Mutational analysis of a minibinder designed against RusA

The target was the Holliday junction resolvase RusA, a prophage-encoded endonuclease from Brevibacterium.

Target sequence: MTELIVDIHKDMWQTANDRTHWARKAKRTKAVRLLANMTARSQKLTVPTPCIAIAQIGYLAADKSRVDVDNAQPTLKAVIDGITDAGAWADDDSKSVGEISYRRGPRSPVKDHYRIHLKFIDQHVPF

Starting minibinder sequence: DDLAEEFAEAIRSGELDDEDKEKLLVRFAEEVEDVDSDDEAEQKMMRFMEVLEKVEDSDDEKIRELARKLMELFQEAAQIMLVKIFFND

Structure prediction before any mutation:
Amino acid sequence: MTELIVDIHKDMWQTANDRTHWARKAKRTKAVRLLANMTARSQKLTVPTPCIAIAQIGYLAADKSRVDVDNAQPTLKAVIDGITDAGAWADDDSKSVGEISYRRGPRSPVKDHYRIHLKFIDQHVPF
Amino acid sequence: DDLAEEFAEAIRSGELDDEDKEKLLVRFAEEVEDVDSDDEAEQKMMRFMEVLEKVEDSDDEKIRELARKLMELFQEAAQIMLVKIFFND
């Protein structure tokens, strides 16, 4: 199973409900995208194509009721874009993630960091 | 950039202890923090990563392992540097 773990400092994390100024949102997106690029390259990630992705989201606290995993979507998109920038997809010509599902994962083990744990499931159809 | 190539040569020598590795990363972080634009900072970080990637291809197992350990430290430092650079105050 192909996996990627990106631990994202709380100051870089962006939620769908964030009312922050657009320039700060753009900076967060750029920072997360760059971090994911570097992380993918450092482990020489190669993702099977086509694939299904499962994203397990680790939050800062054993949660108090802000569990909405949909709030992670902007940050997850930046991570996927970073993986693309790293050239990690096995097929050079296309972005090959057919489906991404979001799930709440275990609490993040890294202080002041959210965790995006991506698991990629190969969907290559055998002959 | 000459600093990235200096790191490559230092790593290839195989004479870096843990204190030397931290000093090299601190020097790199200082260089990245001195730039005036996000794009330049990004380019320097990516260049340093490219240097480490080349050294990881060394024929010498000791040098490969050293480069791999430095890559791990670089990734840990990168999160902090990204916060400083992109959200500095």

All structures and binding outcomes described here were predicted by computation, and none was measured experimentally.

The first candidate, Glu53Gly, was predicted to diminish binding sharply relative to the starting design, which served as the baseline. Glu53, in the binder's third helix, had formed a salt bridge with target Arg41, whereas the mutant could not be placed reliably on the target. Glycine removes the charge and also tends to destabilize helices, so either effect may have contributed.

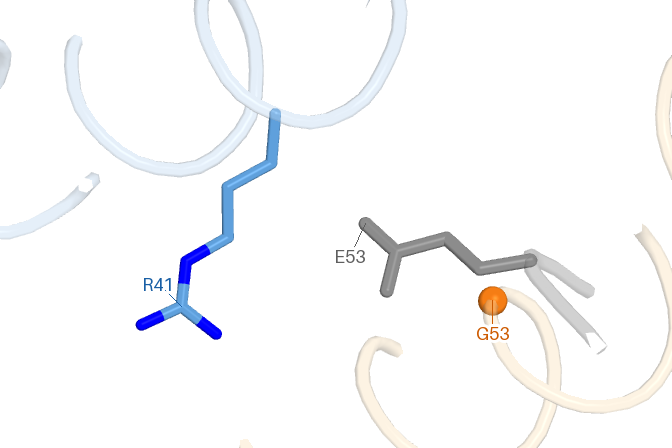
Glu53Gly beside target Arg41, with the old side chain in gray, the new one in orange and target residues in blue. Only one of the repeated predictions is pictured each time, with dashes for its possible hydrogen bonds; the text follows the consensus of the predictions, so the two can differ.

Asp38Met and Glu42Asp, both in the third helix, were together predicted to be tolerated, with no clear gain. Binder Asp38 had only grazed target Lys27 and Lys30, while methionine packed against both and against Ala31. The shorter acid at position 42 still rested on target Leu34. Elsewhere, new hydrogen bonds to the target appeared, but binder Leu82 lost contact with target Met12 and Leu35. The gains and losses may have offset each other, and the baseline was kept.

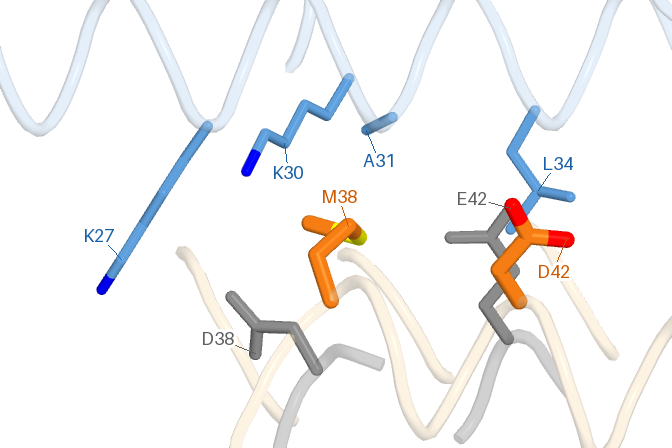
Asp38Met and Glu42Asp with target Lys27, Lys30, Ala31 and Leu34.

The combination of Glu56Asp, Gln75His, Gln79Leu and Phe86Arg was computed to be highly unfavorable, and it yielded no dependable model of the complex. Glu56 had been peripheral, but the other three lay along the binding face of the fourth helix. Gln75 had packed on target Met38 and Ser42, Gln79 had hydrogen-bonded to target His113 and the backbone of Asp7, and Phe86 had covered target Lys30 and Ala31. Leucine cannot make those side-chain hydrogen bonds, and arginine would bring positive charge near a lysine, although neither explanation was tested separately.

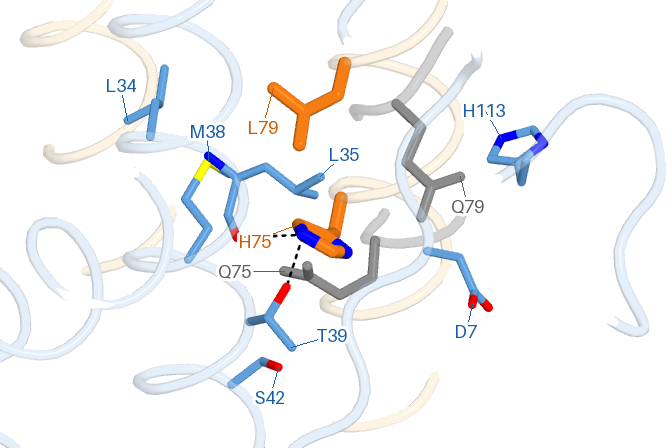
Gln75His and Gln79Leu with target Asp7, Leu34, Leu35, Met38, Thr39, Ser42 and His113.

A candidate carrying Asp38Glu, Glu42Asn, Leu82Gln and Phe87Leu was predicted to be severely damaging. Its position on the target was uncertain, leaving only the old contacts as a guide. Leu82 had sat against target Met12, Leu34 and Leu35, a greasy patch where a polar amide would probably be poorly accommodated. Phe87 had spanned target Met12, Arg24, Lys27 and Arg28, while binder positions 38 and 42 had made more limited contact. The loss could not be assigned to any one mutation.

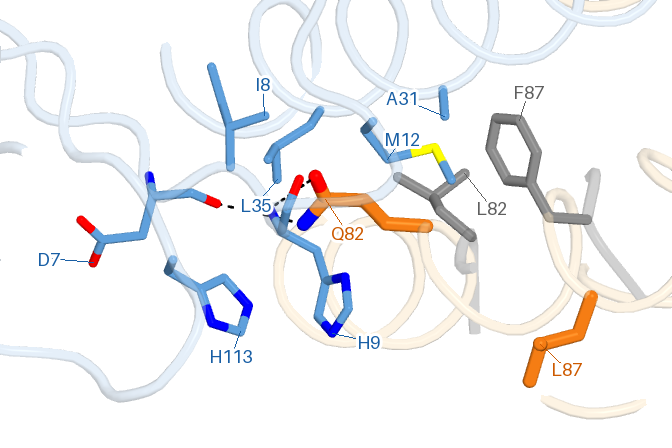
Leu82Gln and Phe87Leu with target Asp7, Ile8, His9, Met12, Ala31, Leu35 and His113.

Pairing Glu56Met with Phe74Arg was predicted to diminish binding greatly, and no trustworthy binding mode emerged. Glu56, in the third helix, had lightly brushed target Lys44, and Phe74, in the fourth, had packed on target Met38. The pair removed an acid near a lysine and put a charge where an aromatic ring had met a hydrophobic side chain, either of which could have been costly.

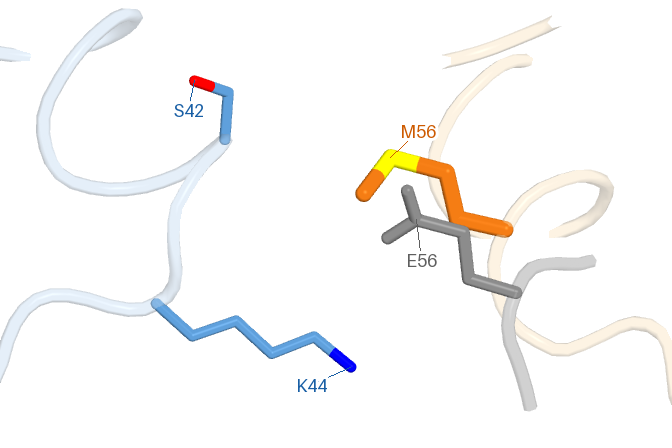
Glu56Met near target Ser42 and Lys44, with the variant laid onto the earlier design's pose.

On its own, Leu82Phe was computed to be strongly unfavorable. The leucine's packing against target Met12, Leu34 and Leu35 gave way to a complex with no well-defined arrangement. Because phenylalanine is also hydrophobic, the result suggested that this site selects for size and shape, and that a rigid ring fitted it poorly.

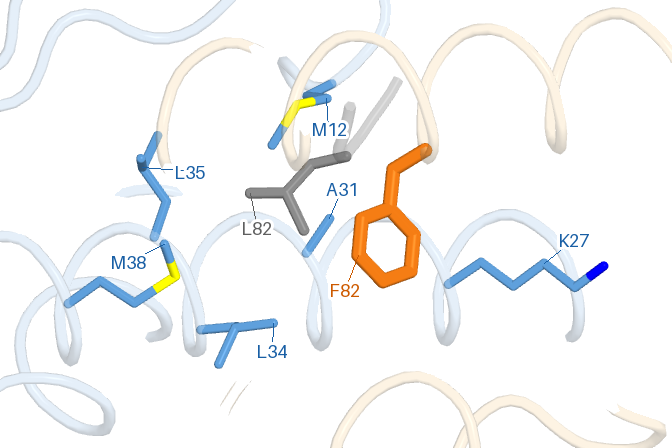
Leu82Phe with target Met12, Lys27, Ala31, Leu34, Leu35 and Met38.

Glu42Ala with Asp57Pro was predicted to be damaging, though less so than the preceding candidate, and again the docking was uncertain. Binder Glu42 had packed on target Leu34, which alanine would reach less easily. Asp57 had made no steady contact with the target, but proline lacks the backbone hydrogen needed for helical bonding and may have distorted the third helix.

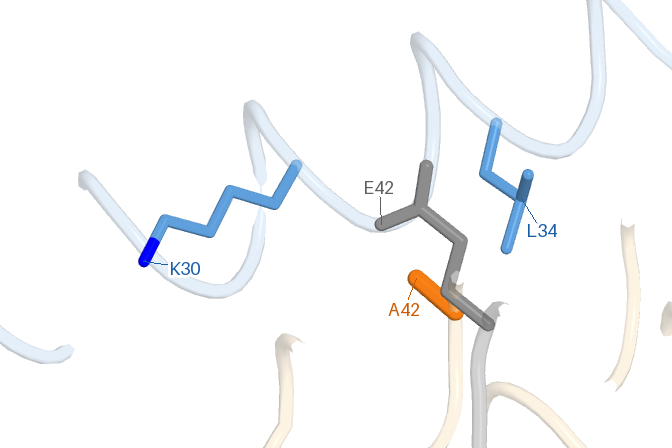
Glu42Ala with target Lys30 and Leu34.

For Phe74Tyr with Ala78His, the computed effect was very unfavorable. Both positions in the fourth helix had faced target Met38, with Phe74 packing on it and Ala78 only just reaching it. The mutant had no credible docked structure. Added bulk and polarity around the methionine offered a plausible cause, but the two mutations were not separated.

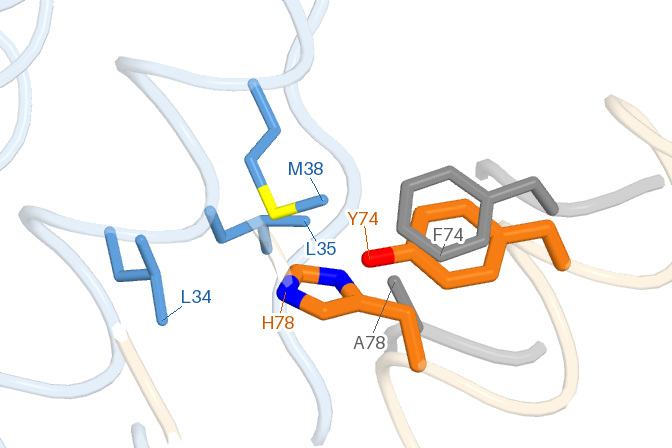
Ala78His and Phe74Tyr with target Leu34, Leu35 and Met38.

Glu53Tyr and Phe87Glu were jointly predicted to diminish binding by a large margin, with the binder's placement unresolved. Tyrosine could not reproduce the salt bridge to target Arg41. Glutamate at position 87 might seem suited to the nearby target Arg24, Lys27 and Arg28, but the phenylalanine had packed against those residues and against Met12. Nonpolar contact may have mattered more there than charge, although the change at position 53 could have accounted for the result alone.

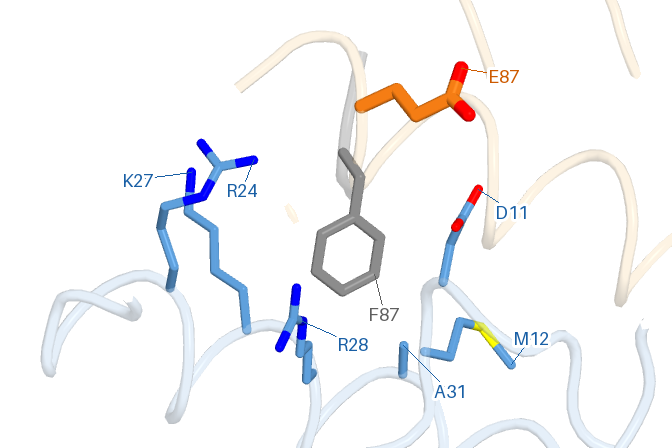
Phe87Glu with target Asp11, Met12, Arg24, Lys27, Arg28 and Ala31.

The single mutation Met46Gln was predicted to be tolerated, leaving binding about the same. This third-helix methionine had packed on target Leu34, Met38 and Arg41. Glutamine kept only the Leu34 contact, while binder Met49 gained one with target Ser42. The wider reach of Met46 therefore appeared dispensable, but the mutation was not carried forward.

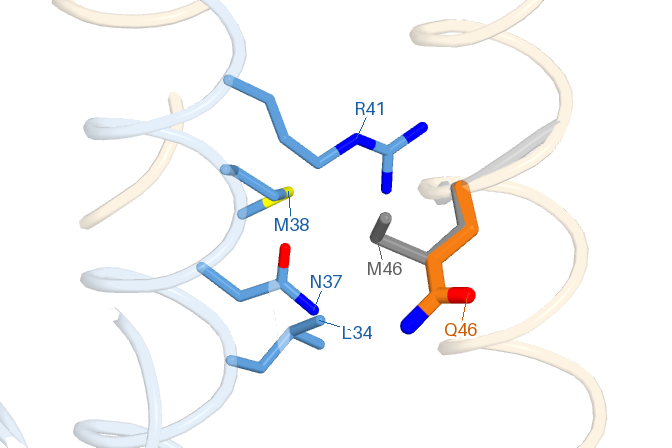
Met46Gln with target Leu34, Asn37, Met38 and Arg41.

Ala78Phe was computed to be unfavorable. Where alanine had scarcely met target Met38, the ring packed on target Leu34, Leu35 and Met38, and binder Gln75 gained a hydrogen bond to target Ser42. However, binder Met45 lost its contact with target Met38, and binder Met46 its contact with target Arg41. The larger residue seemed to make its contacts at the expense of the neighboring third helix, a pattern consistent with crowding in the earlier histidine variant as well.

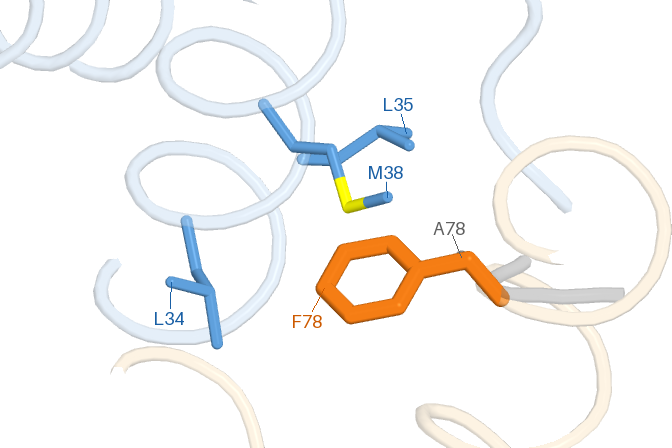
Ala78Phe with target Leu34, Leu35 and Met38.

Introducing Glu53Ala, Asp57Phe, Phe74Glu and Leu82Met together was predicted to be highly damaging, and no reliable complex was obtained. Asp57 had not engaged the target steadily. The other mutations removed the acid paired with target Arg41, placed a charge beside target Met38, and reshaped the side chain that had met target Met12, Leu34 and Leu35. With so much altered, the result said little about methionine at position 82 in itself.

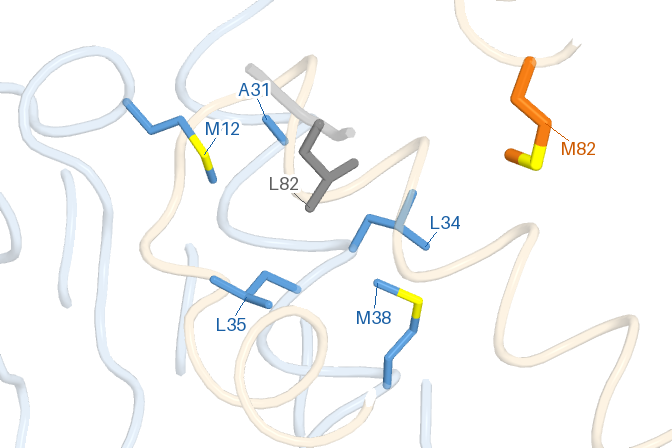
Leu82Met with target Met12, Ala31, Leu34, Leu35 and Met38, with the variant laid onto the earlier design's pose.

Gln79Asn and Phe87Ile, both in the fourth helix, were predicted to boost binding. Asparagine kept the hydrogen bond to the backbone of target Asp7 and added one to the backbone of His9, while the hydrogen bond to target His113 became a packing contact. The shorter amide may have been better placed to meet this strand. Isoleucine retained target Met12 and Arg28 and reached Asp11, giving up Arg24 and Lys27. Binder Leu82 also gained contact with target Met38. Neither mutation could be credited alone, and both entered the new baseline.

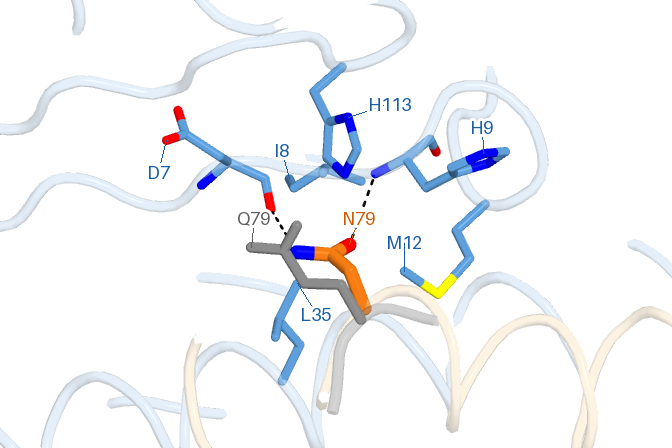
Gln79Asn with target Asp7, Ile8, His9, Met12, Leu35 and His113.

On that background, Gln75Met was predicted to be advantageous. Glutamine had packed only on target Ser42 in this baseline, whereas methionine lay across target Met38, Thr39 and Ser42. Binder Asn79 gained contact with target Met12, although binder Leu82 lost its contact with target Met38. A flexible, nonpolar side chain probably followed this stretch of target helix better than the amide had. The candidate became the baseline.

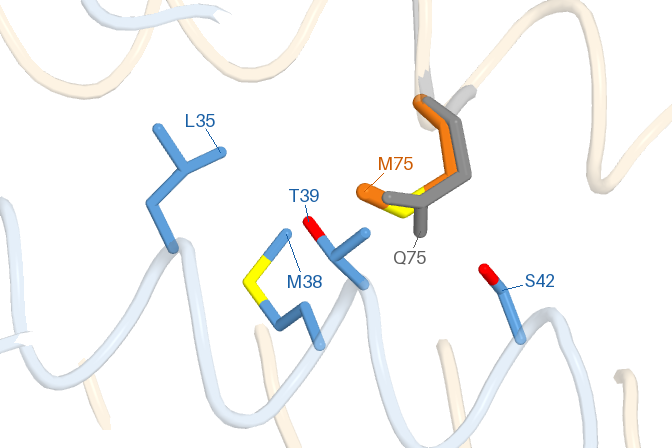
Gln75Met with target Leu35, Met38, Thr39 and Ser42.

Met45Leu was predicted to be tolerated, with essentially no change in binding. The third-helix methionine had packed on target Met38, while leucine merely skimmed target Leu34. Binder Met46 shifted its contact from target Arg41 to Met38, perhaps compensating. The baseline stayed as it was.

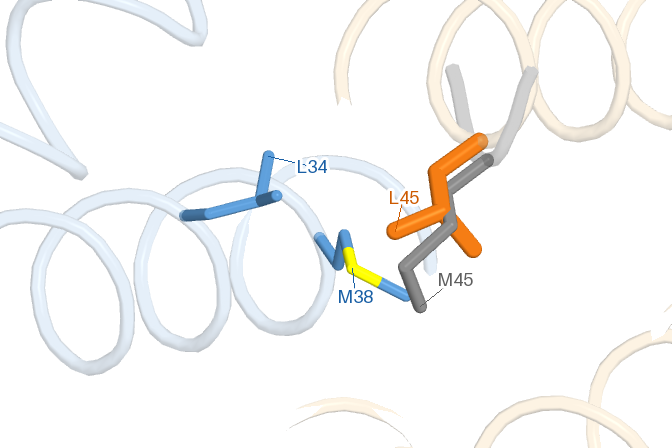
Met45Leu with target Leu34 and Met38.

The set of Met45Ile, Met46Leu, Glu53Asp and Val83Leu was computed to be favorable. The three hydrophobic replacements kept their partners, with Ile45 on target Met38, Leu46 on target Leu34 and Arg41, and Leu83 on target His9, Asp11 and Met12. Asp53 formed a salt bridge with target Lys44 in place of Arg41, suggesting that an acid here could use either neighbor. Binder Leu82 regained target Met38, while losses included the salt bridge between binder Asp39 and target Lys30. The contacts did not clearly explain the improvement or single out a mutation, and all four were carried into the baseline.

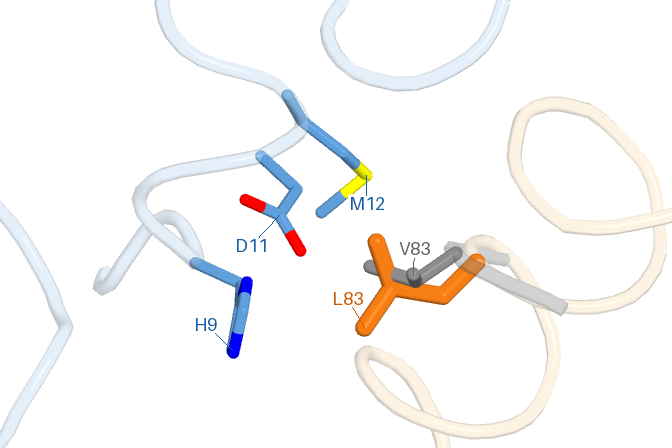
Val83Leu with target His9, Asp11 and Met12.

Combining Glu42Leu, Glu56Gln, Met75Ile and Leu82Ile was predicted to diminish binding drastically, and the model no longer settled on a clear orientation. Binder Glu42 had packed on target Leu34, and Glu56 had by now formed a salt bridge with target Lys44, which neutral glutamine could not preserve. Isoleucine branches close to the backbone and may have fitted poorly where Met75 had spanned target Met38, Thr39 and Ser42, or where Leu82 had met target Leu34, Leu35 and Met38. These mutations were discarded.

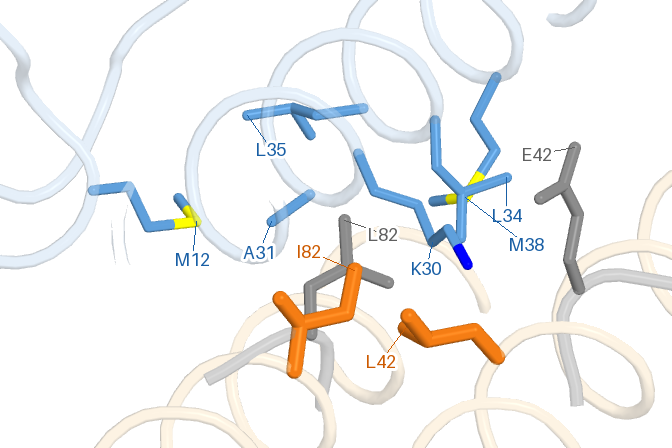
Leu82Ile and Glu42Leu with target Met12, Lys30, Ala31, Leu34, Leu35 and Met38.

The best design thus carried Met45Ile, Met46Leu, Glu53Asp, Gln75Met, Gln79Asn, Val83Leu and Phe87Ile. It was predicted to bind far better than the starting design, with a confidently modelled interface.

Final minibinder sequence: DDLAEEFAEAIRSGELDDEDKEKLLVRFAEEVEDVDSDDEAEQKILRFMEVLDKVEDSDDEKIRELARKLMELFMEAANIMLLKIFIND

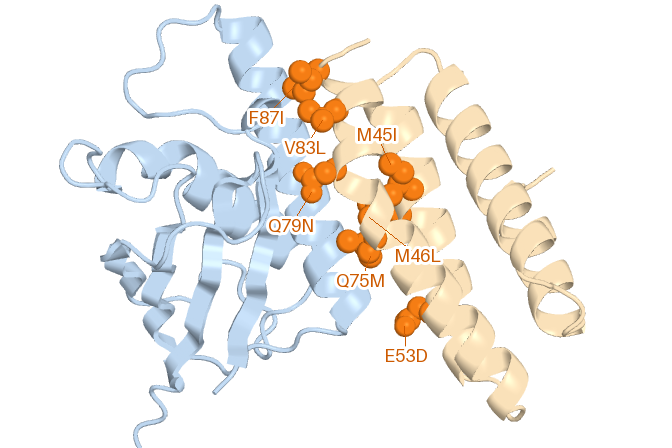
The final complex, with the target in pale blue, the binder in pale orange and the side chains that differ from the start as orange spheres.

Overall, the predictions favored a binder whose third and fourth helices covered target Met12, Leu34, Leu35 and Met38 with well-fitted nonpolar side chains. On the binder, this meant leucine at 82, a small residue at 78 and methionine at 75, which also reached target Thr39 and Ser42. Phe74, Met49 and Phe86 completed the packing, though their individual contributions were not isolated. The favored combinations also included a short amide at 79 to hydrogen-bond with the backbone of target Asp7 and His9, and aliphatic residues at 83 and 87 against target Met12. At the edge, they retained acids at 53 and 56 near target Arg41 and Lys44. Binder positions 38, 45 and 46 were more permissive, and position 42 accepted either acid. The predictions argued most directly against glycine at 53 and phenylalanine at 78 or 82, and more tentatively against charges on the hydrophobic face or proline in the third helix.